# Fitting an antibody to the RutC family protein BUsg_359

The target was BUsg_359, a RutC family protein from Buchnera aphidicola subsp. Schizaphis graminum. The site lay across two helical stretches and nearby loops, where hydrophobic side chains sat among lysines and acidic residues.

Target sequence: MNVIVNTENAPKPIGPYSQAIKNENFLIISGQIPIDVKSGKIPNNISEQTYIVLKNIKSIIIASKYTIQDIIKITVFTTNLEKIHIINEIYEKFFIDNKSSFPTRSCIEVQKLPKNVKIEMEAMAFKK

The binder was an antibody Fv, starting from these chains: VH: QITLKESGPTLVKPTQTLTLTCSFSGFPHRTSIMDVGWIRQPPGKALEWLALIFLDDDKRHTTSLKTRLTISKDTSKNQVVLTMTNMDPVDTATYYCARGLSPYGAFNDSDKIWGQGTTVTVSS VL: ELVLTQPPSVSAAPGQKVTISCSGSSSNFANLDVSWYQQLPGTAPKLLIYDDNKRPSGIPDRFSGSKSGTSATLGITGLQTGDEADYYCGTYDTDSNEVVFGGGTELTVL

Folding the sequences together gives this model.
Amino acid sequence: MNVIVNTENAPKPIGPYSQAIKNENFLIISGQIPIDVKSGKIPNNISEQTYIVLKNIKSIIIASKYTIQDIIKITVFTTNLEKIHIINEIYEKFFIDNKSSFPTRSCIEVQKLPKNVKIEMEAMAFKK
Amino acid sequence: QITLKESGPTLVKPTQTLTLTCSFSGFPHRTSIMDVGWIRQPPGKALEWLALIFLDDDKRHTTSLKTRLTISKDTSKNQVVLTMTNMDPVDTATYYCARGLSPYGAFNDSDKIWGQGTTVTVSS
Amino acid sequence: ELVLTQPPSVSAAPGQKVTISCSGSSSNFANLDVSWYQQLPGTAPKLLIYDDNKRPSGIPDRFSGSKSGTSATLGITGLQTGDEADYYCGTYDTDSNEVVFGGGTELTVL
């Protein structure tokens, strides 16, 4: 049975989707964009945006009673793949700081993202 | 453990340009991530933020001193450099560098650290 | 532009409780993350509280933070003579994209 996850510590859905759904051992997290929950703002630069996306994913992981170590897949959508070195530095630090190995990952360049953001990430987690 | 250390001249003359360097050490991995900022404190007075630089080279400067301040980084040397032009005796202060001043600059409380500071006197 | 206002000084006896306020001049302050710093005499500032109410590792739980509306509060219980210091609130103002500090509060333990 699908259990809808909804936390005040991550952005509310801006369209017809759930923040995340738990089913059995899986947690699937909708694509997160870099909306700062407290201010409602989206910062201009890709480094702040990458940080916020990962923070939003972490908030949903914690609310779901999962850990960062349980993440098995991240998909990164960016409008500027030339900046992958900046994304990777923040991404790497995020998992290292949370004492986690790196999940599997896809990273693709897209023409546009919602709210004209520069980066979006979705995640899948698993625990027995 | 990450540490920050400020270095530069302790005495400058009025009108001279001050150049201060913040050096990072103790990283097991990458050393140039997250924001780094500069703060000063005149003797007996409050903290005053000066400038901030992010990983992607985006920069912030306090509005009142923007035309006098330049902040830059050299990731190969694990350094952030502050330059302040046209020094005046009122700029006498202890200058600190710090990490994690923005809400987007650190994932971890151990990334929110200050250097010990360096005292700069501006006098003829 | 955002201004953070703190009382210039507070005092209390050892073992007592003290609170230090930090008032933001704009309504946006309610949406910002507040940090608190301790500066012992002759030393650099040290982080006590971040994200309004979280303590870094090594900070005892007698230090606490809270925020309501445009006012943030640092609480110190079980006051010790080693707590005599200057205390600063600080934040990153997302409207101006500047770091802002309060004027500081001198704590005296009598």

All structures and binding outcomes here were predicted by computation, and none was measured in an assay. Binder residues carry H: for the heavy chain or L: for the light chain, and target residues have no prefix. Numbering runs sequentially along each chain rather than following an antibody scheme. At each step, a script made changes to the working design, the best one so far.

## The heavy and light chain loops

Step 1 made the change H:I33->E in CDR-H1, where the isoleucine only grazed E89. Predicted binding was weaker, and the change was dropped. The glutamate found no steady partner, and H:L55 lost its packing against I86. An acid so near E89 may have been repelled, disturbing the neighbouring loop.

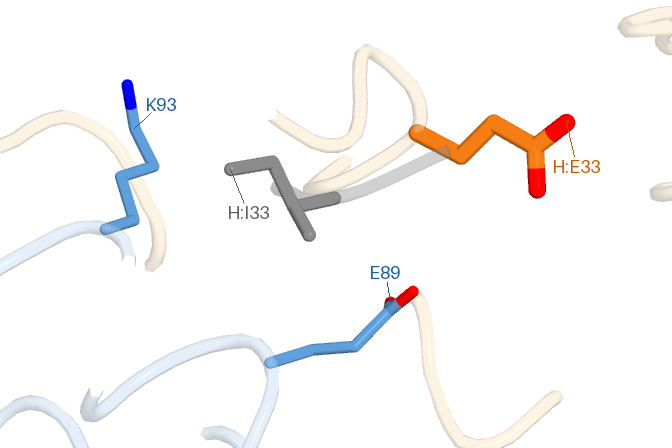
H:I33->E near E89 and K93, with the old side chain in gray, the new one in orange and target residues in blue. The close-ups each come from a single predicted structure, whose polar contacts are dashed; a bond that most other predictions lack is treated as absent in the text.

Step 2 tried L:N31->G in CDR-L1, at an asparagine that brushed K38 and S39. Predicted binding hardly moved, so the working design stayed as it was. Glycine made the same faint contacts, suggesting that the amide side chain had contributed little.

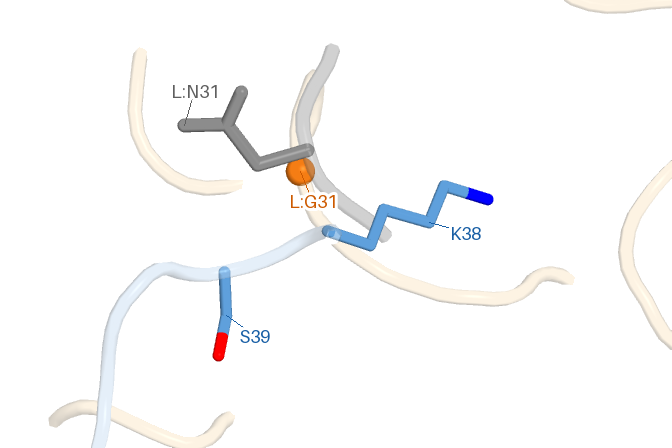
L:N31->G beside target residues K38 and S39.

In step 3, H:R60->K replaced a CDR-H2 arginine that formed a salt bridge with E48. The change left predicted binding about the same and was not kept. Lysine, with its shorter reach, made no lasting contact, so this bridge was apparently dispensable or offset by small adjustments elsewhere.

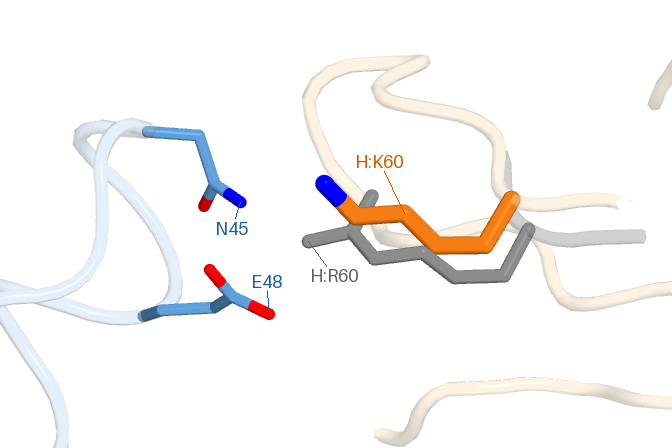
H:R60->K with target residues N45 and E48.

Step 4 combined H:S32->K/H:D56->L/H:D58->Q. H:S32 had hydrogen-bonded to E89, H:D56 to S47 while resting against N45 and I86, and H:D58 to N45. The set was predicted to diminish binding and was discarded. The lysine formed salt bridges with E89 and E92, the leucine lay against I86, E89 and I90, and the glutamine bonded to S47. However, the binder shifted, separating H:F54 from E48 and H:L55 from I86, which may have cost more than the new contacts returned.

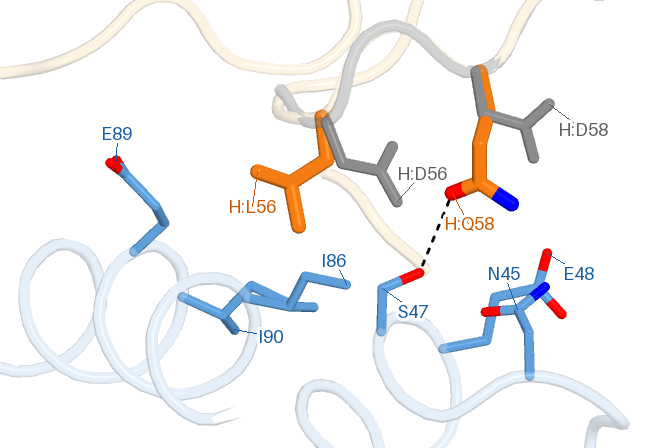
H:D56->L/H:D58->Q near N45, S47, I86 and I90, with the old binder laid onto the new pose.

## CDR-H3 and the helical face

Step 5 introduced H:S102->T/H:P103->K/H:K112->Y in CDR-H3. Of the old residues, only the proline had a steady contact, a backbone hydrogen bond to Y51. Predicted binding was stronger, and this became the working design. H:K103 kept that bond and added a salt bridge to D36, while H:T102 and H:Y112 had no steady partners. Nearby, H:F107 gained packing against K55. The new charge pair may have helped, but the changes were not tested separately.

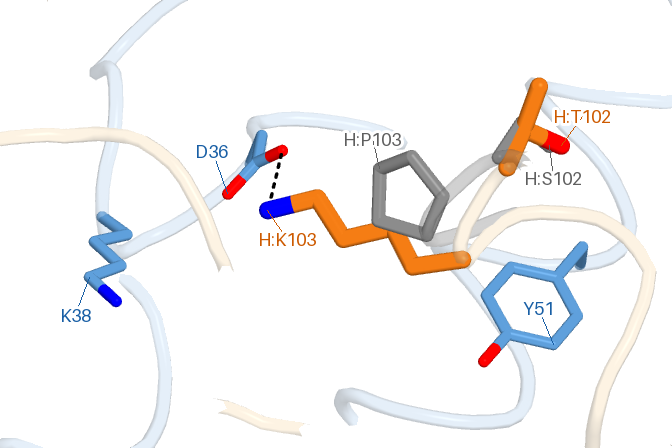
H:S102->T/H:P103->K with target residues D36, K38 and Y51.

Step 6 tested H:S32->R/H:L55->Y/H:D111->Y. The serine had rested against E89, the leucine against I86, E89 and I90, and the aspartate had paired with K93. Predicted binding was far weaker, and the set was rejected. The binder could not be placed reliably, leaving no new contacts to interpret. Larger side chains may have crowded the helix, and tyrosine could not replace the charge facing K93.

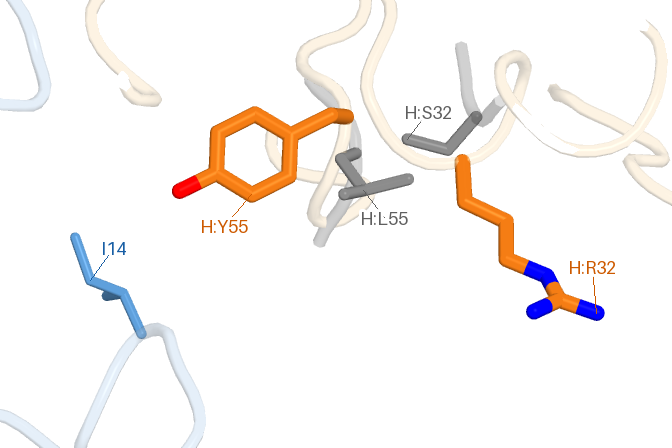
H:S32->R/H:L55->Y with target residue I14, the old binder laid onto the new pose.

Step 7 lengthened an acid with H:D58->E. The aspartate had hydrogen-bonded to N45 and sat close to the like charge of E48. There was no clear difference in predicted binding, and aspartate stayed. Glutamate still leaned on N45 without the hydrogen bond, which suggested some tolerance at this position.

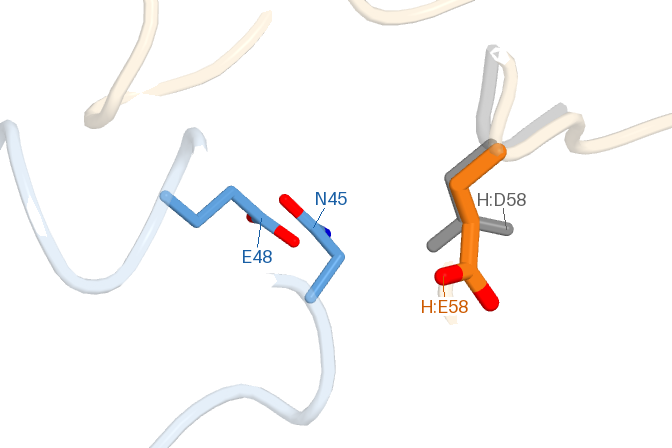
H:D58->E beside target residues N45 and E48.

Step 8 brought together H:L55->Y/H:D111->K/L:T94->S. The leucine had covered I86, E89 and I90, the aspartate had bridged to K93, and the threonine had skimmed S39 and K41. These changes were predicted to diminish binding greatly, and none was kept. No dependable bound arrangement emerged. A lysine facing K93 would be expected to repel it, though the tyrosine shared with step 6 could also have been responsible.

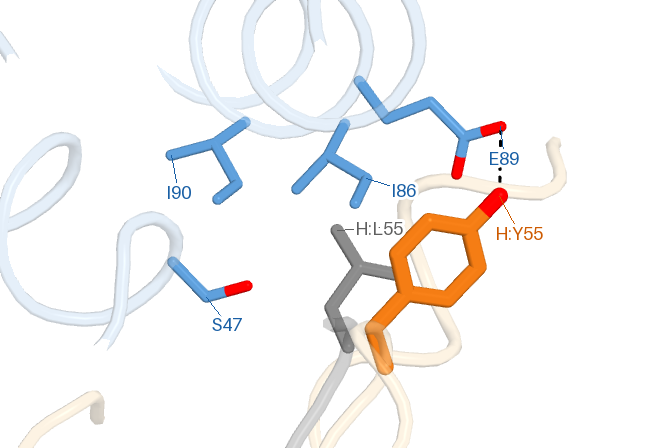
H:L55->Y with target residues S47, I86, E89 and I90.

## Around Y51 and the K38 loop

Step 9 made H:F54->V/H:D58->T/H:F107->M/L:D52->W. H:F54 had touched E48, H:D58 had bonded to N45, and L:D52 had paired with K38. The ring of H:F107 had nestled among Y51, L54, K55, I90, K93 and F94. Predicted binding was probably weaker, so the working design stood. Methionine no longer reached L54 or K55, threonine touched N45 without bonding, and valine and tryptophan made only glancing contacts. Thinner packing and the lost bridge to K38 were both plausible costs.

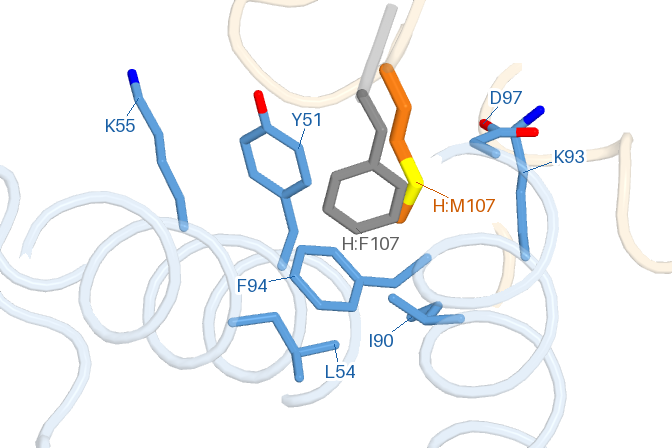
H:F107->M among target residues Y51, L54, K55, I90, K93 and F94.

Step 10 applied H:D56->E/H:K103->R/H:Y104->F. The aspartate had hydrogen-bonded to S47 and the backbone of I46, and the lysine had engaged D36 and Y51. The tyrosine had bonded to D36 while lying against E48, Y51 and I52. Predicted binding came out weaker, and the set was dropped. Glutamate kept a bond to S47 and reached K83 but lost I46, arginine turned to E48, and phenylalanine met S47, E48 and Y51. The longer charged side chains may have fitted less well despite keeping their charges.

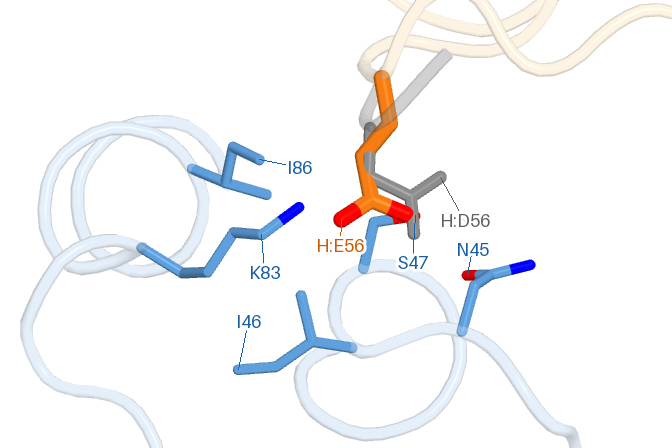
H:D56->E with target residues N45, I46, S47, K83 and I86.

Step 11 took H:Y104->F alone, removing the hydroxyl from the tyrosine that contacted D36, E48, Y51 and I52. This was predicted to boost binding, and it entered the working design. The new ring packed steadily only against E48, so the contacts did not explain the gain. One possibility was that shielding the hydroxyl from water had cost more than its hydrogen bond repaid. The result also pointed to the other changes as the likelier trouble in step 10.

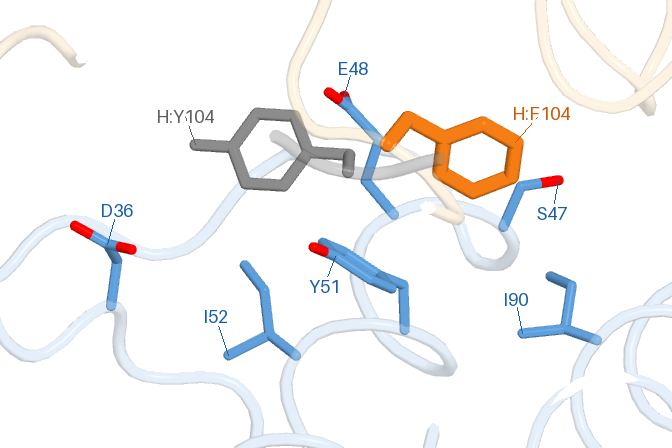
H:Y104->F near target residues D36, E48, Y51 and I52.

Step 12 isolated L:D52->W, at the CDR-L2 aspartate that formed a salt bridge with K38. Predicted binding was weaker, and the aspartate was retained. Tryptophan scarcely reached K38, and the backbone bond from L:L32 to that lysine also disappeared. A large neutral ring seemed a poor substitute for an opposite charge.

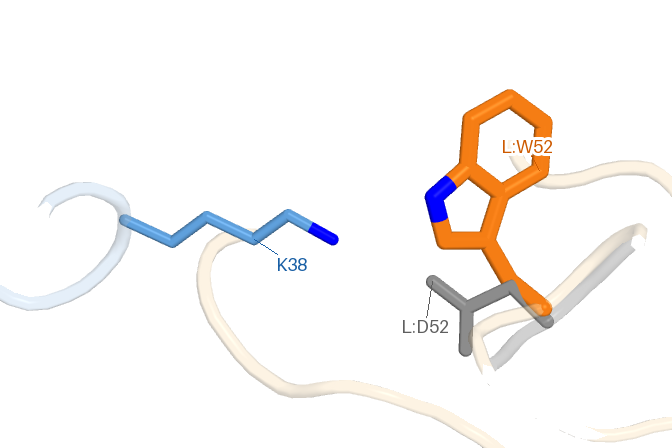
L:D52->W beside target residue K38.

Step 13 tried H:T102->S/H:K103->P/H:G105->T/L:N31->G, which included reversing two changes from step 5. H:T102 had lacked a steady contact, H:K103 had paired with D36, H:G105 had grazed Y51, and L:N31 had rested on S39. Together they were predicted to boost binding, and all were carried forward.

H:S102 now hydrogen-bonded to E48, and H:P103 made a backbone bond to K55. H:T105 both packed against Y51 and formed a backbone bond with it, while L:D51 gained a salt bridge to K38. CDR-H3 may have seated more snugly, though no single change could be credited. The bridge to D36 was evidently not essential.

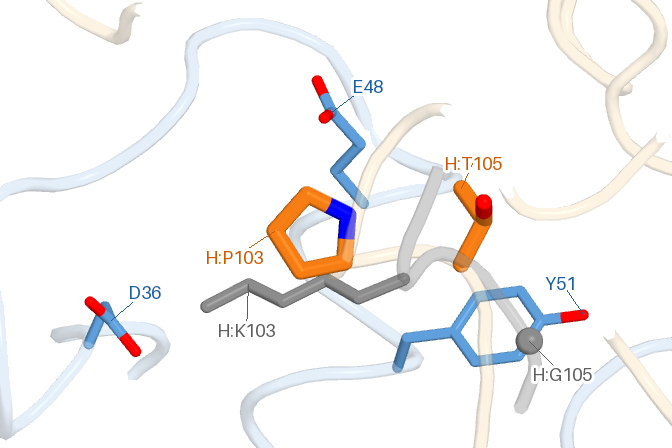
H:K103->P/H:G105->T with target residues D36, E48 and Y51.

## CDR-H2 and its neighbours

Step 14 combined H:L55->K/H:T105->Y/L:D51->E. The leucine had lain against I86 and I90, the threonine had held Y51, and the aspartate had paired with K38. Predicted binding was much weaker, and the working design was left alone. The binder's position was too uncertain to assign contacts. A charge against the isoleucines or a bulky ring beside Y51 could have spoiled the fit.

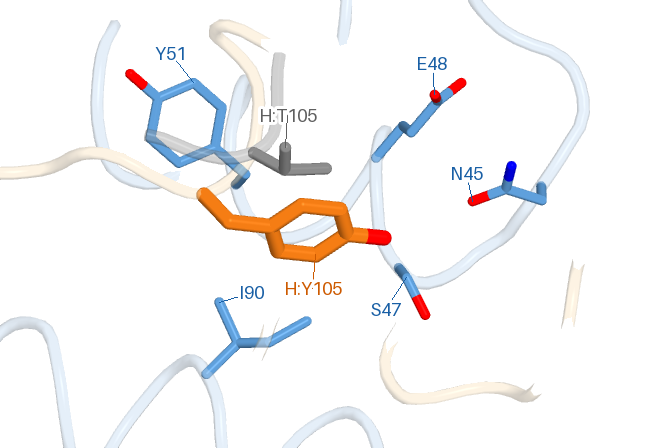
H:T105->Y near target residues S47, E48, Y51 and I90.

In step 15, H:M34->G/H:R60->Y/L:T94->D altered a methionine resting on K93, an arginine bridging to E48 and a threonine brushing K41. The combination was predicted to diminish binding sharply and was set aside. With no trustworthy model of the complex, the cause remained unclear. Step 3 had lost the same bridge at no evident cost, so tyrosine's bulk, the gap left by glycine or the new acid seemed likelier explanations.

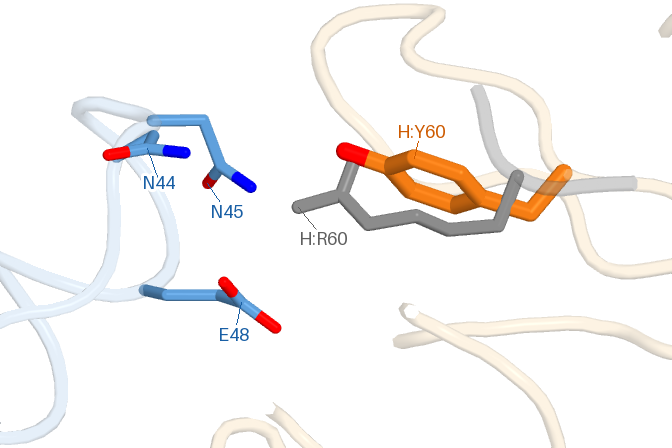
H:R60->Y with target residues N44, N45 and E48.

Step 16 tested H:F54->K/H:L55->M/H:F104->Y/L:D52->Y. Beforehand, H:F54 had touched E48, H:L55 had covered I86 and I90, H:F104 had lain against D36, P43, E48 and I52, and L:D52 had bridged to K38. Far weaker predicted binding ruled the set out. Lysine paired with E48 and H:Y104 bonded to D36, but methionine lost I86, L:Y52 hardly met K38, and H:D56 let go of N45 and I46. Undoing step 11 and removing the acid tested in step 12 probably both contributed.

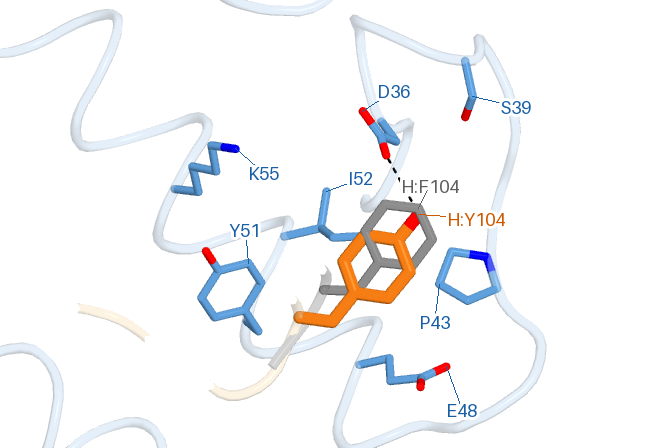
H:F104->Y among target residues D36, P43, E48, Y51 and I52.

Step 17 introduced aromatic rings with H:L55->F/H:D58->Y/H:T105->Y. The leucine had contacted I86 and I90, the aspartate N45, and the threonine Y51. Predicted binding was far weaker, and the changes were not adopted. H:F55 spread across S47, I86, E89 and I90, and H:Y105 bonded to S47 and K93, while H:Y58 only skimmed N45. The binder moved, pulling H:D56 from N45 and I46 and H:F54 from E48. The rings may have made room for themselves at the expense of the existing fit.

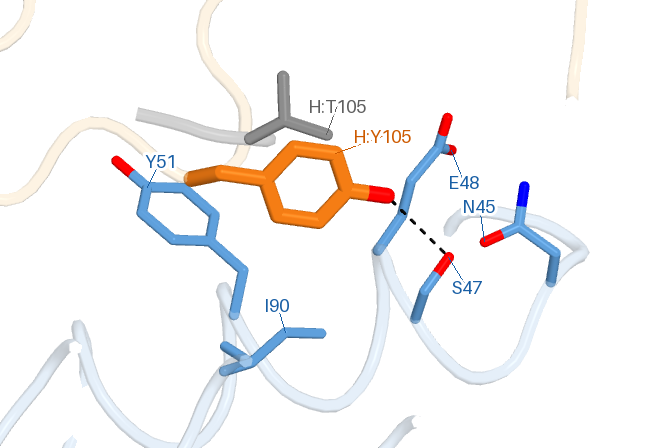
H:T105->Y with target residues N45, S47, E48, Y51 and I90.

## The whole interface

The best design was the one from step 13, with far stronger predicted binding than the start and a confidently modelled interface. Its net changes were H:Y104->F/H:G105->T/H:K112->Y/L:N31->G.

Final sequence: VH: QITLKESGPTLVKPTQTLTLTCSFSGFPHRTSIMDVGWIRQPPGKALEWLALIFLDDDKRHTTSLKTRLTISKDTSKNQVVLTMTNMDPVDTATYYCARGLSPFTAFNDSDYIWGQGTTVTVSS VL: ELVLTQPPSVSAAPGQKVTISCSGSSSNFAGLDVSWYQQLPGTAPKLLIYDDNKRPSGIPDRFSGSKSGTSATLGITGLQTGDEADYYCGTYDTDSNEVVFGGGTELTVL

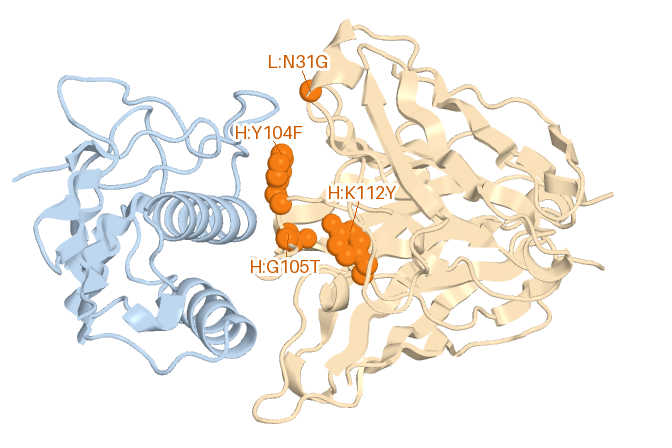
The whole final complex, with the target in pale blue, the binder in pale orange and side chains that differ from the start as orange spheres.

The predictions favored a closely fitted CDR-H3 around Y51. Phenylalanine suited H:104 better than tyrosine, the only gain traced to a single change. H:F107 spanned the two helices, and a compact threonine at H:105 lay against Y51. In CDR-H2, they favored leucine at H:55 against I86 and I90, and a short aspartate at H:56 bonding to I46 and S47. Apart from H:104, these preferences were inferred from contacts and grouped changes.

Around that core, the predictions favored acids facing the target's lysines: L:D33, L:D51 and L:D52 at K38, L:D95 at K41, and H:D111 at K93. The evidence was most direct for L:D52. Swaps that kept the charge at H:58 or H:60 made little predicted difference.

The changes to avoid, by these predictions, were an acid at H:33 and an aromatic ring in place of L:D52. Every set that replaced H:L55 or H:D111, or put tyrosine at H:105, also had far weaker predicted binding. Larger side chains often found new contacts, but the predictions favored those that left CDR-H2 seated against the helices.